Fitting a minibinder to a PPP domain-containing protein

The surface this binder covers is a stretch of helices and connecting loops, rich in lysine and arginine, with a few acidic and hydrophobic side chains among them. It belongs to a PPP domain-containing protein from Pancrustacea, and the sequence used may be just one domain.

The target: MASNEEITGPISPEDLEAAEKLKSEANELFKKQNYNGAIELYTKAIEKNPKSAVYFGNRSISNLRLENFGYALTDASKAIELDKAYTKAYYRRAAAHMSLGKYKLALKDFEYVTKVRPNDQDAKMKYTECNKIVKKIAFEKAISVDKKEVNIADSINLDAMSK

The starting design, a 68-residue helical minibinder: SDELREEIEELREEAEEIAEKSKDDDERDDEIDKIIFRIFELRIKAGDDPRAAWKARTDLKDELFLDN

Computed backbone of the complex, before any changes:
């Protein structure tokens, strides 16, 4: 069943507090490398407060650690929707895209992170790695087109001459 | 050595304190990154396996970059 719960009124102080407690417990599970347990508790925190970018951002990295790249992508995207300045969510979305083979999309998000955090060496390394892949794919496409054009010319133009 | 391990623990506690006290701030994150990298360097000096030390660095960054 899809969880598209919508909270149309103010979130009660009790639910805000419960959500924060669940997030704190999820963080402790994450530190113990219990990523499935962390995801479960972040999900419960989201049920109490679906407007916190932090809960989605933390669930996204938890899903990345489990190689649940589709879920990680969805969670990072929601975190960005809730907070357009959430730099870590862009990094996590880029990582998910890269693992899913969406290199141009990943490159765009990594580029953003490197501009906002120019001293983040991990972001620089990931951007460089991703850019090499994008350029390699573009180069291979160009060579493949050139080979086809040369081969067509060779098959039309019979051998030139002997010298 | 015991002195290197004690320094590593002190640096870890420092990074954890910074992570807890700050909202998402590039200067906070850069400061944490510097400490995490220093811990990595000390682990190498203490004789830890380089691949394990690098993994521990990545794990610690993911952990400390969890938001409050």

Every structure and every change in binding here is computed, not measured. Each step makes one or more swaps in the binder and compares the result with the best design so far.

We begin with Asp59Leu, Lys61Arg and Phe65Leu in the binder's third helix. Asp59 forms a salt bridge with target Arg65, Lys61 pairs with target Asp120 and Asp122, and Phe65 rests against target Lys88 and Arg117. For binding, the trio is predicted to be beneficial, and it carries forward. Arg61 keeps the acidic partners, Leu65 hydrogen-bonds through its backbone to target Lys88, and Leu59 gives up the salt bridge. Binder Lys55 also no longer sits near target Arg65, which may ease repulsion, but no single swap can take the credit.

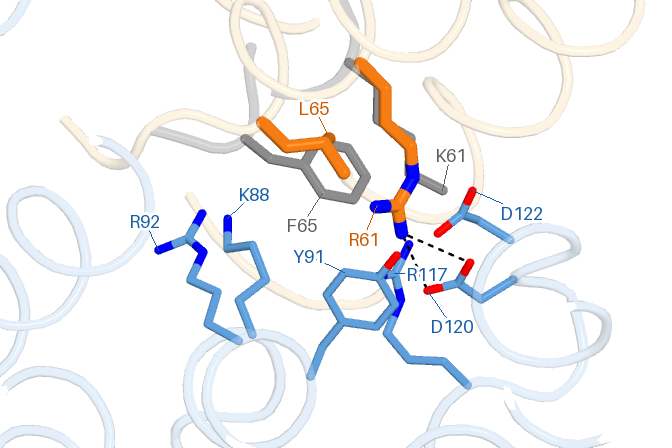
Lys61Arg and Phe65Leu near target Lys88, Arg117, Asp120 and Asp122, with old side chains gray, new ones orange and target residues blue. These views use one predicted model apiece and draw its polar contacts as dashes; the text goes by what most predictions agree on, which may be fewer bonds.

Next is Asp33Trp in the second helix, where the aspartate pairs with target Arg117 but lies close to the like charge of target Asp120. The swap makes predicted binding much weaker. The tryptophan leans on Asp120, the salt bridge is gone, and binder Asp26 and Asp29 lose contacts with the target. The bulky ring probably disturbs how this helix sits.

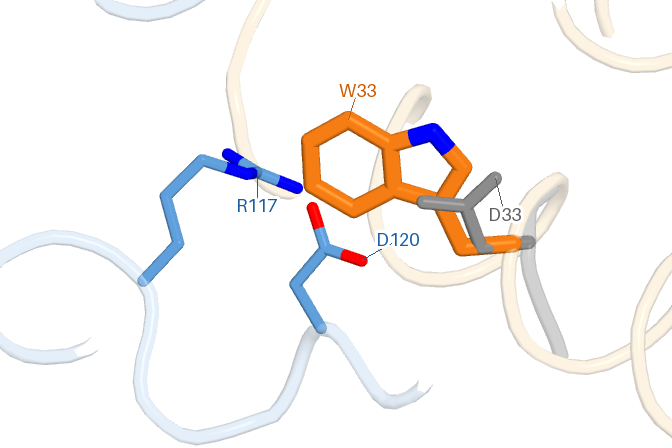
Asp33Trp with target Arg117 and Asp120.

Arg61Gln comes with Leu66Gly. Arg61 pairs with target Asp120 and Asp122, while Leu66, in the binder's tail, nestles against target Asn27, Phe30 and Asn58. Under these swaps, modelled binding is far worse. No reliable bound arrangement emerges, so there are no new contacts to read. Removing both a charge pairing and a hydrophobic anchor is a plausible cause.

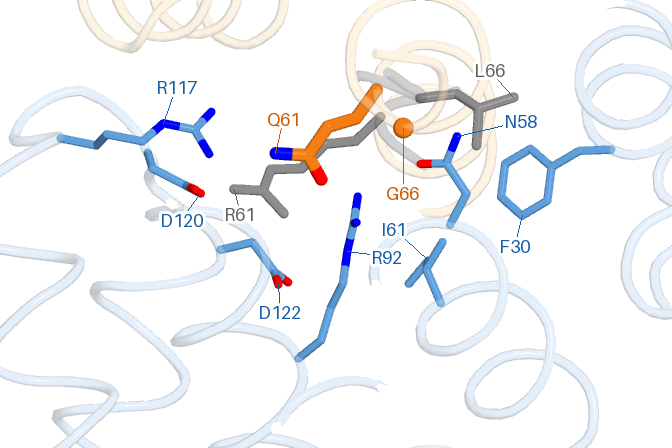
Leu66Gly and Arg61Gln with target Phe30, Asn58, Asp120 and Asp122.

The next step combines Arg61Glu and Leu66Ala with Asp62Arg. Besides the same two sites, it alters an aspartate that touches target Phe30 and Ile61 and pairs with target Arg65. Introducing these swaps sharply lowers predicted affinity. The binder's placement is again uncertain. In the earlier arrangement, both reversed charges would face their own kind, and alanine would fill little of the leucine's space.

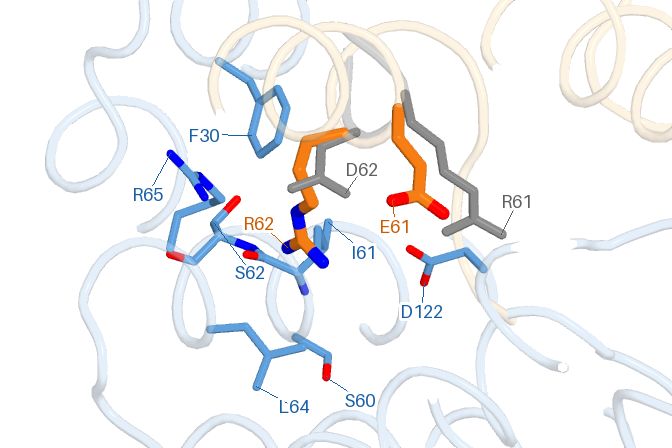
Arg61Glu and Asp62Arg, laid onto the earlier design's pose, with target Phe30, Ile61, Arg65 and Asp122.

Arg57Asn and Leu66Gln replace a salt bridge to target Asp122 and the leucine beside target Phe30. The computed result is a large loss relative to the best design so far. Asn57 hardly reaches Asp122, while Gln66 hydrogen-bonds to the backbone of target Asn27 and keeps touching Phe30 but leaves target Asn58. A polar amide may be a poor substitute beside an aromatic ring, though either swap could be responsible.

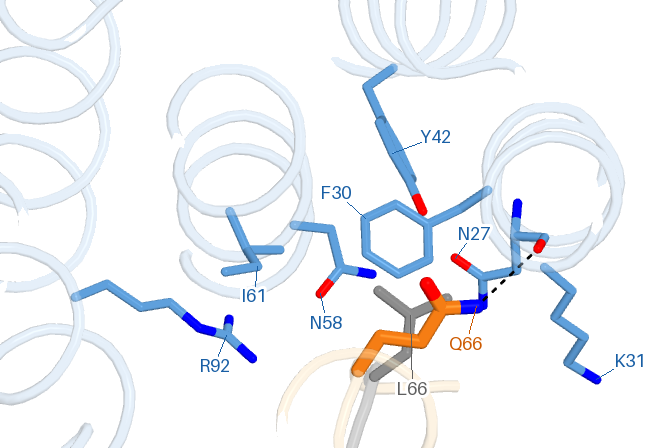
Leu66Gln with target Asn27, Phe30 and Asn58.

Now come Phe37Trp and Glu63Val. Phe37 only grazes target Gln121, and Glu63 lies against target Lys31. The pair is predicted to help binding, and both swaps are kept. Trp37 makes fuller contact with Gln121, Val63 stays against Lys31, and binder Leu66 now reaches that lysine too. The larger ring may close a gap while valine suits the lysine's hydrocarbon stem, but their effects cannot be separated.

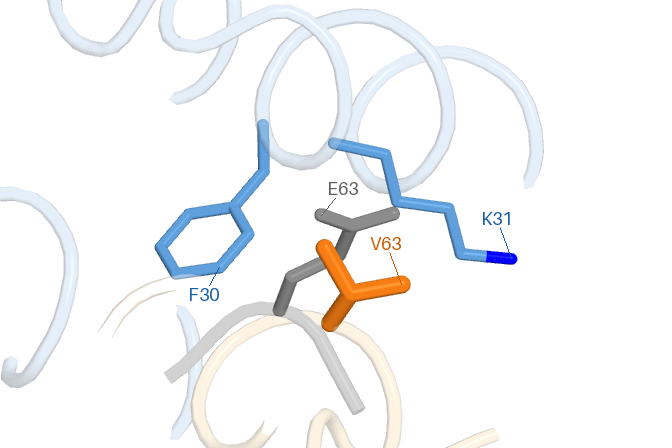
Glu63Val with target Phe30 and Lys31.

Asp26Tyr, Lys34Tyr and Asn68Glu follow. Asp26 hydrogen-bonds to target Thr87 and touches target Val116 and Arg117, Lys34 lies on target Asn119, and the backbone of Asn68 bonds to target Lys23. Together the swaps make predicted binding weaker. Tyr26 holds only Thr87, Tyr34 finds no lasting partner, and Glu68 adds a salt bridge to target Lys31. That gain apparently fails to offset the looser fit along the second helix.

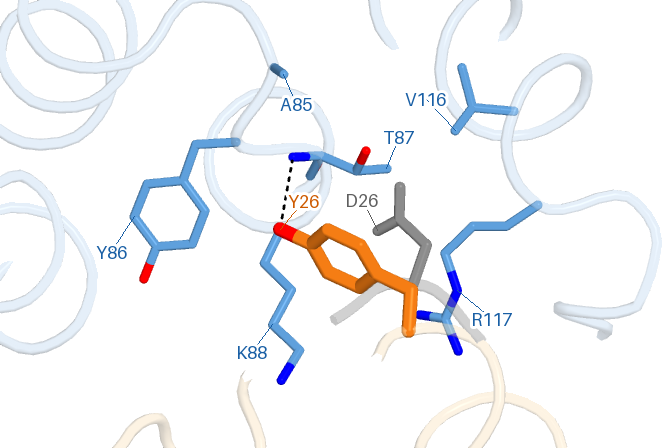
Asp26Tyr with target Thr87, Val116 and Arg117.

Another step tries Lys34Val, Leu65Ile and Leu66Phe. Lys34 touches target Asn119, the backbone of Leu65 bonds to target Lys88, and Leu66 contacts target Asn27, Phe30, Lys31 and Asn58. With these swaps, binding is expected to be far worse. Val34 loses touch with the target, Ile65 loses the backbone bond, and Phe66 no longer meets Lys31. Both leucines give way to other hydrophobic residues, so shape may matter here as much as greasiness.

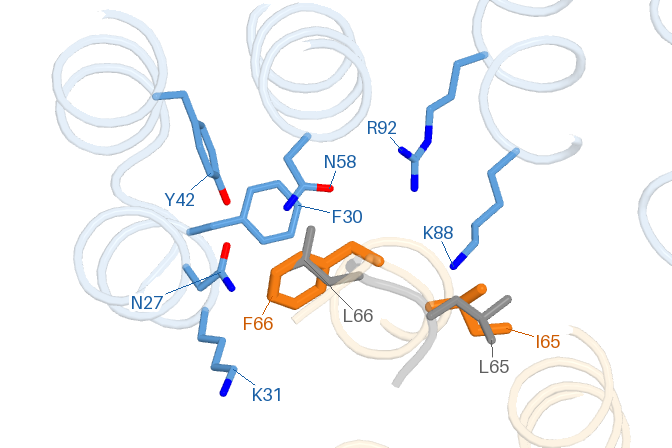
Leu66Phe and Leu65Ile with target Asn27, Phe30, Lys31 and Lys88.

Asp33Ala revisits the aspartate between target Arg117 and Asp120. Introducing it raises predicted affinity, and this becomes the best design so far. Ala33 sits against Asp120, binder Asp30 gains a hydrogen bond to that residue's backbone, and binder Asp24 pairs with target Lys88. Alanine and tryptophan both remove the salt bridge and the nearby like charge, so their opposite outcomes point to size. A methyl group probably relieves repulsion without crowding the helix.

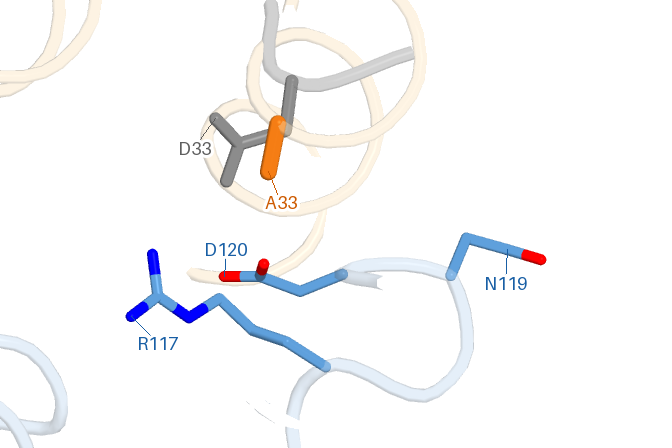
Asp33Ala with target Arg117, Asn119 and Asp120.

Asp25Gly, Lys34Glu and Thr58Met arrive together. Asp25 sits in a loop with no regular target contact, Lys34 touches target Asn119, and Thr58 brushes target Arg65. The computed result is roughly parity with the best design so far, which stays in place. Gly25 remains out of contact, Glu34 still touches Asn119, and Met58 settles against Arg65. Binder Asp24 loses its salt bridge to target Lys88 at no evident cost.

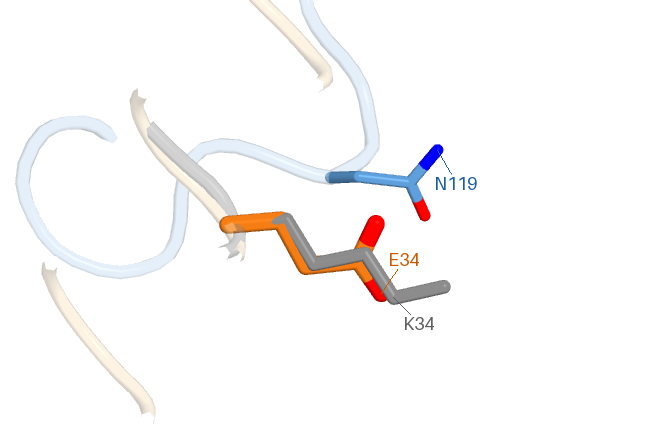
Lys34Glu with target Asn119.

Lys34Glu and Thr58Met are then tried without the glycine, again replacing the residues beside target Asn119 and Arg65. For predicted binding they are about neutral, and they are not adopted. The new side chains make the same contacts as in the previous step. This suggests that the glycine matters little, and that position 34 tolerates either charge beside an uncharged partner.

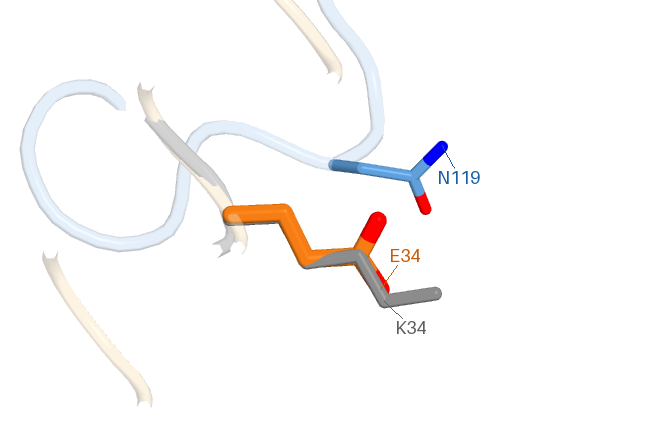
Lys34Glu beside target Asn119, in the variant that retains binder Asp25.

Next are Trp54Lys, Val63Tyr and Asn68Tyr. Trp54 rests on target Met125, Val63 touches target Lys31, and Asn68 hydrogen-bonds to target Lys23 and Asn27. The swaps leave modelled binding much the same, and none is kept. Lys54 loses contact, but both tyrosines lie against Lys31, and binder Trp37 now reaches Met125. Gains and losses may simply cancel.

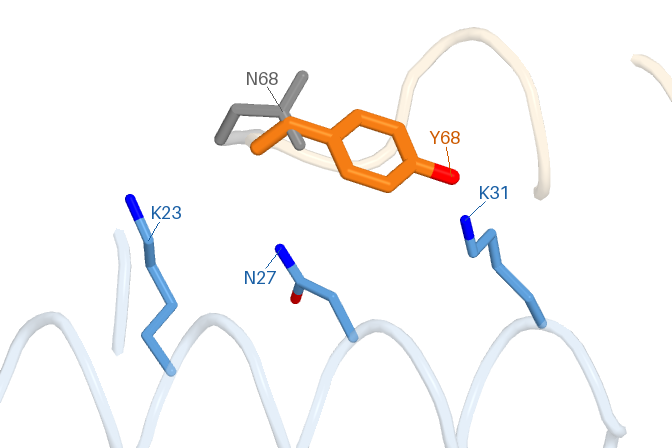
Asn68Tyr with target Lys23, Asn27 and Lys31.

Leu11Ala, Ile36Val and Trp37Phe each shrink a side chain. Only Trp37 consistently touches the target, at Gln121 and Asp122. Under these swaps, predicted binding is far worse. Phe37 keeps Gln121 and trades Asp122 for target Met125, while Ala11 and Val36 stay clear of the target. The contacts hardly explain so large a drop, and the two swaps outside the interface may loosen the binder's own fold.

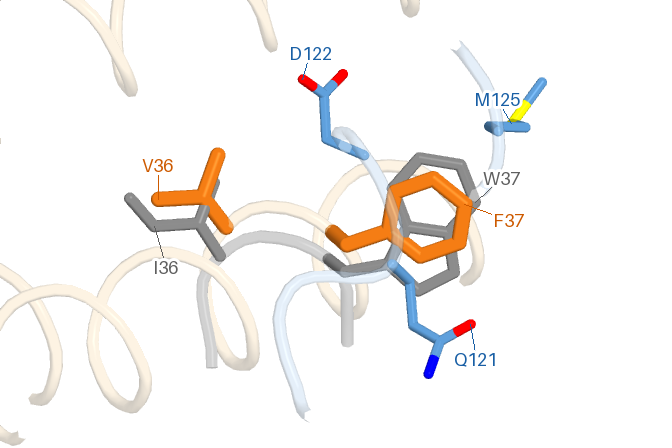
Trp37Phe and Ile36Val with target Gln121, Asp122 and Met125.

Trp37Gly, Ile44Val and Arg57Met change the ring on target Gln121 and Asp122, an isoleucine outside the interface, and the arginine paired with Asp122. Introducing them greatly lowers expected affinity. Gly37 and Met57 only skim the target, Val44 stays out of contact, and binder Asp24 and Asp26 lose their bonds to target Lys88 and Thr87. Glycine removes a broad contact surface and tends to destabilize helices, making it a likely contributor.

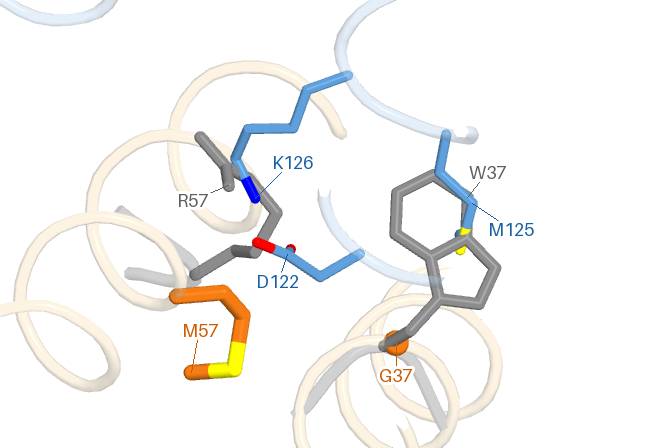
Trp37Gly and Arg57Met with target Asp122, Met125 and Lys126, the old binder laid onto the new pose.

Arg28Ile joins Trp37Arg and Leu66Gln. Arg28 sits near the like charge of target Lys88, Trp37 covers target Gln121 and Asp122, and Leu66 lies against target Phe30 and its neighbors. The prediction is a heavy loss relative to the best design so far. The binder has no dependable placement. Any relief of repulsion is presumably outweighed by putting polar residues at hydrophobic contact points on both ends of the interface.

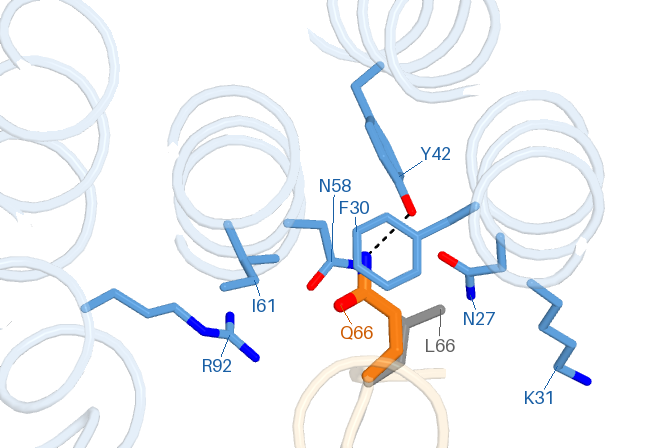
Leu66Gln with target Asn27, Phe30, Lys31 and Asn58.

Trp54Tyr, Arg57Met and Thr58Met cluster on the third helix. Trp54 touches target Met125, Arg57 pairs with target Asp122, and Thr58 just reaches target Arg65. For binding, the set is predicted to be beneficial, and it carries forward. Tyr54 keeps Met125 and adds hydrogen bonds to target Asp122 and Lys126, Met57 lies against Asp122, and Met58 makes only glancing contacts. The tyrosine's hydroxyl may make up for the lost salt bridge, though that swap is never tested alone.

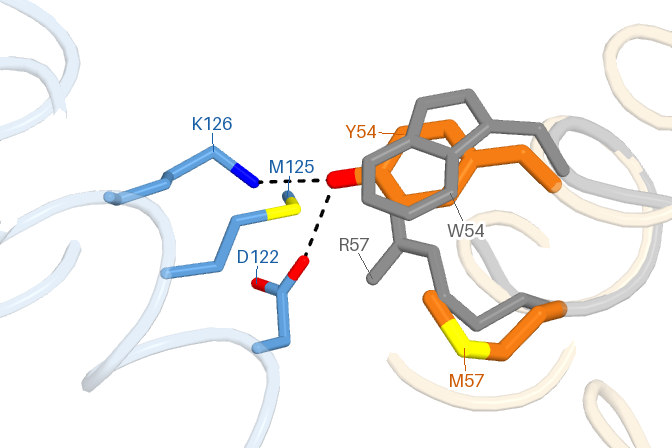
Trp54Tyr and Arg57Met with target Asp122, Met125 and Lys126.

Then come Asp30Phe and Met58Phe. Asp30 touches target Arg117 and hydrogen-bonds to target Asn119 and the backbone there and at Asp120, while Met58 lightly brushes the target. The swaps make computed binding much weaker. Phe30 of the binder merely rests on Asn119, and Phe58 meets target Lys126. A phenyl ring cannot replace the aspartate's hydrogen bonds, which probably accounts for part of the loss.

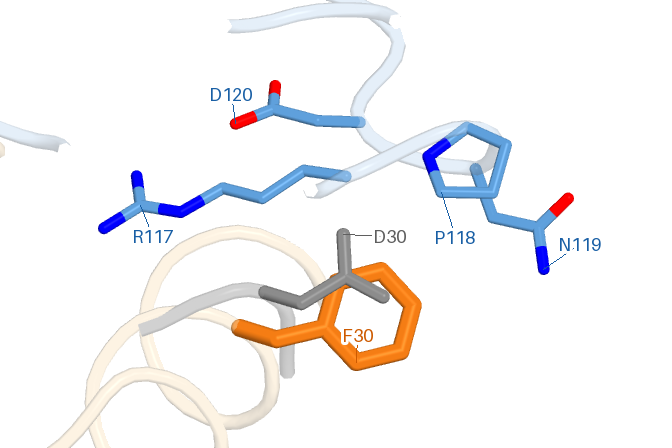
Asp30Phe with target Arg117, Asn119 and Asp120.

Asp30Met, Trp37Gly and Leu59Ile alter that same aspartate, the ring covering target Gln121, Asp122 and Met125, and a leucine touching target Gln33. Under them, predicted binding is far worse. Ile59 keeps its contact, but Met30 only leans on target Arg117 and Gly37 touches nothing consistently. The second helix seems to lose its polar and its aromatic grip at once.

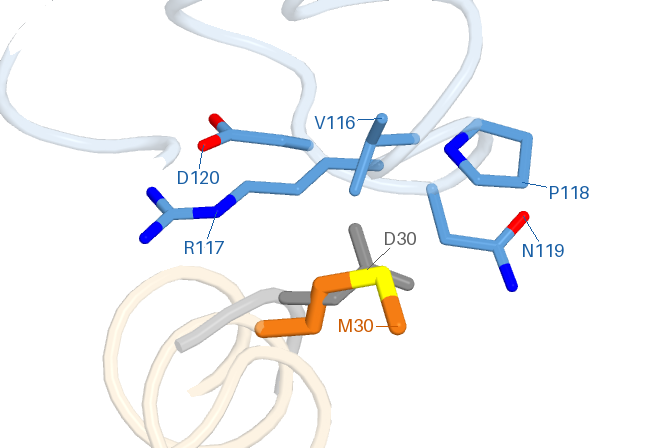
Asp30Met with target Arg117, Asn119 and Asp120.

The best design overall carries Asp33Ala, Phe37Trp, Trp54Tyr, Arg57Met, Thr58Met, Asp59Leu, Lys61Arg, Glu63Val and Phe65Leu. It is predicted to bind far better than the start, with a confidently modelled interface.

Its sequence: SDELREEIEELREEAEEIAEKSKDDDERDDEIAKIIWRIFELRIKAGDDPRAAYKAMMLLRDVLLLDN

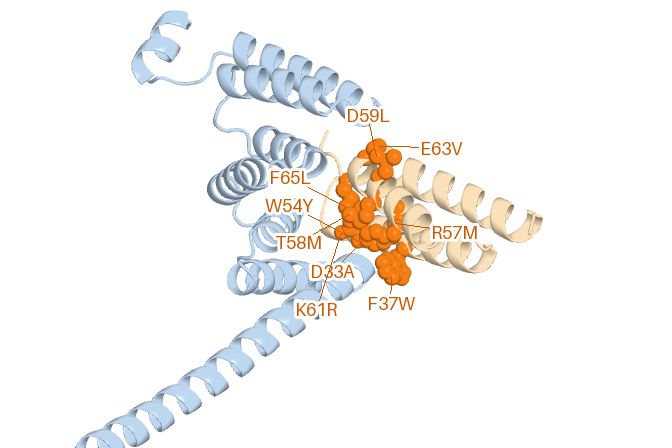
The whole final complex, with the target pale blue, the binder pale orange and side chains that differ from the start as orange spheres.

Along the binder's second helix, the predictions favor an aspartate at position 30 to hydrogen-bond with the target loop at Asn119 and Asp120, a small uncharged residue at 33, and a tryptophan at 37 to cover target Gln121, Asp122 and Met125. On the third helix, they favor tyrosine at 54 with methionine at 57 beside target Asp122, and complementary charges in Arg61 facing target Asp120 and Asp62 facing target Arg65. The best design also keeps leucines at 65 and 66, against target Lys88 and Phe30 respectively, and surrounds Lys88 with binder Asp24, Asp29 and Asp67.

The predictions argue against bulk at 33, hydrophobic replacements at 30, shrinking Trp37 and reversing the charges at 61 and 62. Every variant that replaces Leu66 also fares far worse. Only position 33 is tested by itself, so the other preferences are inferred from combinations, but together they favor snug side chains and well-placed hydrogen bonds over preserving every salt bridge.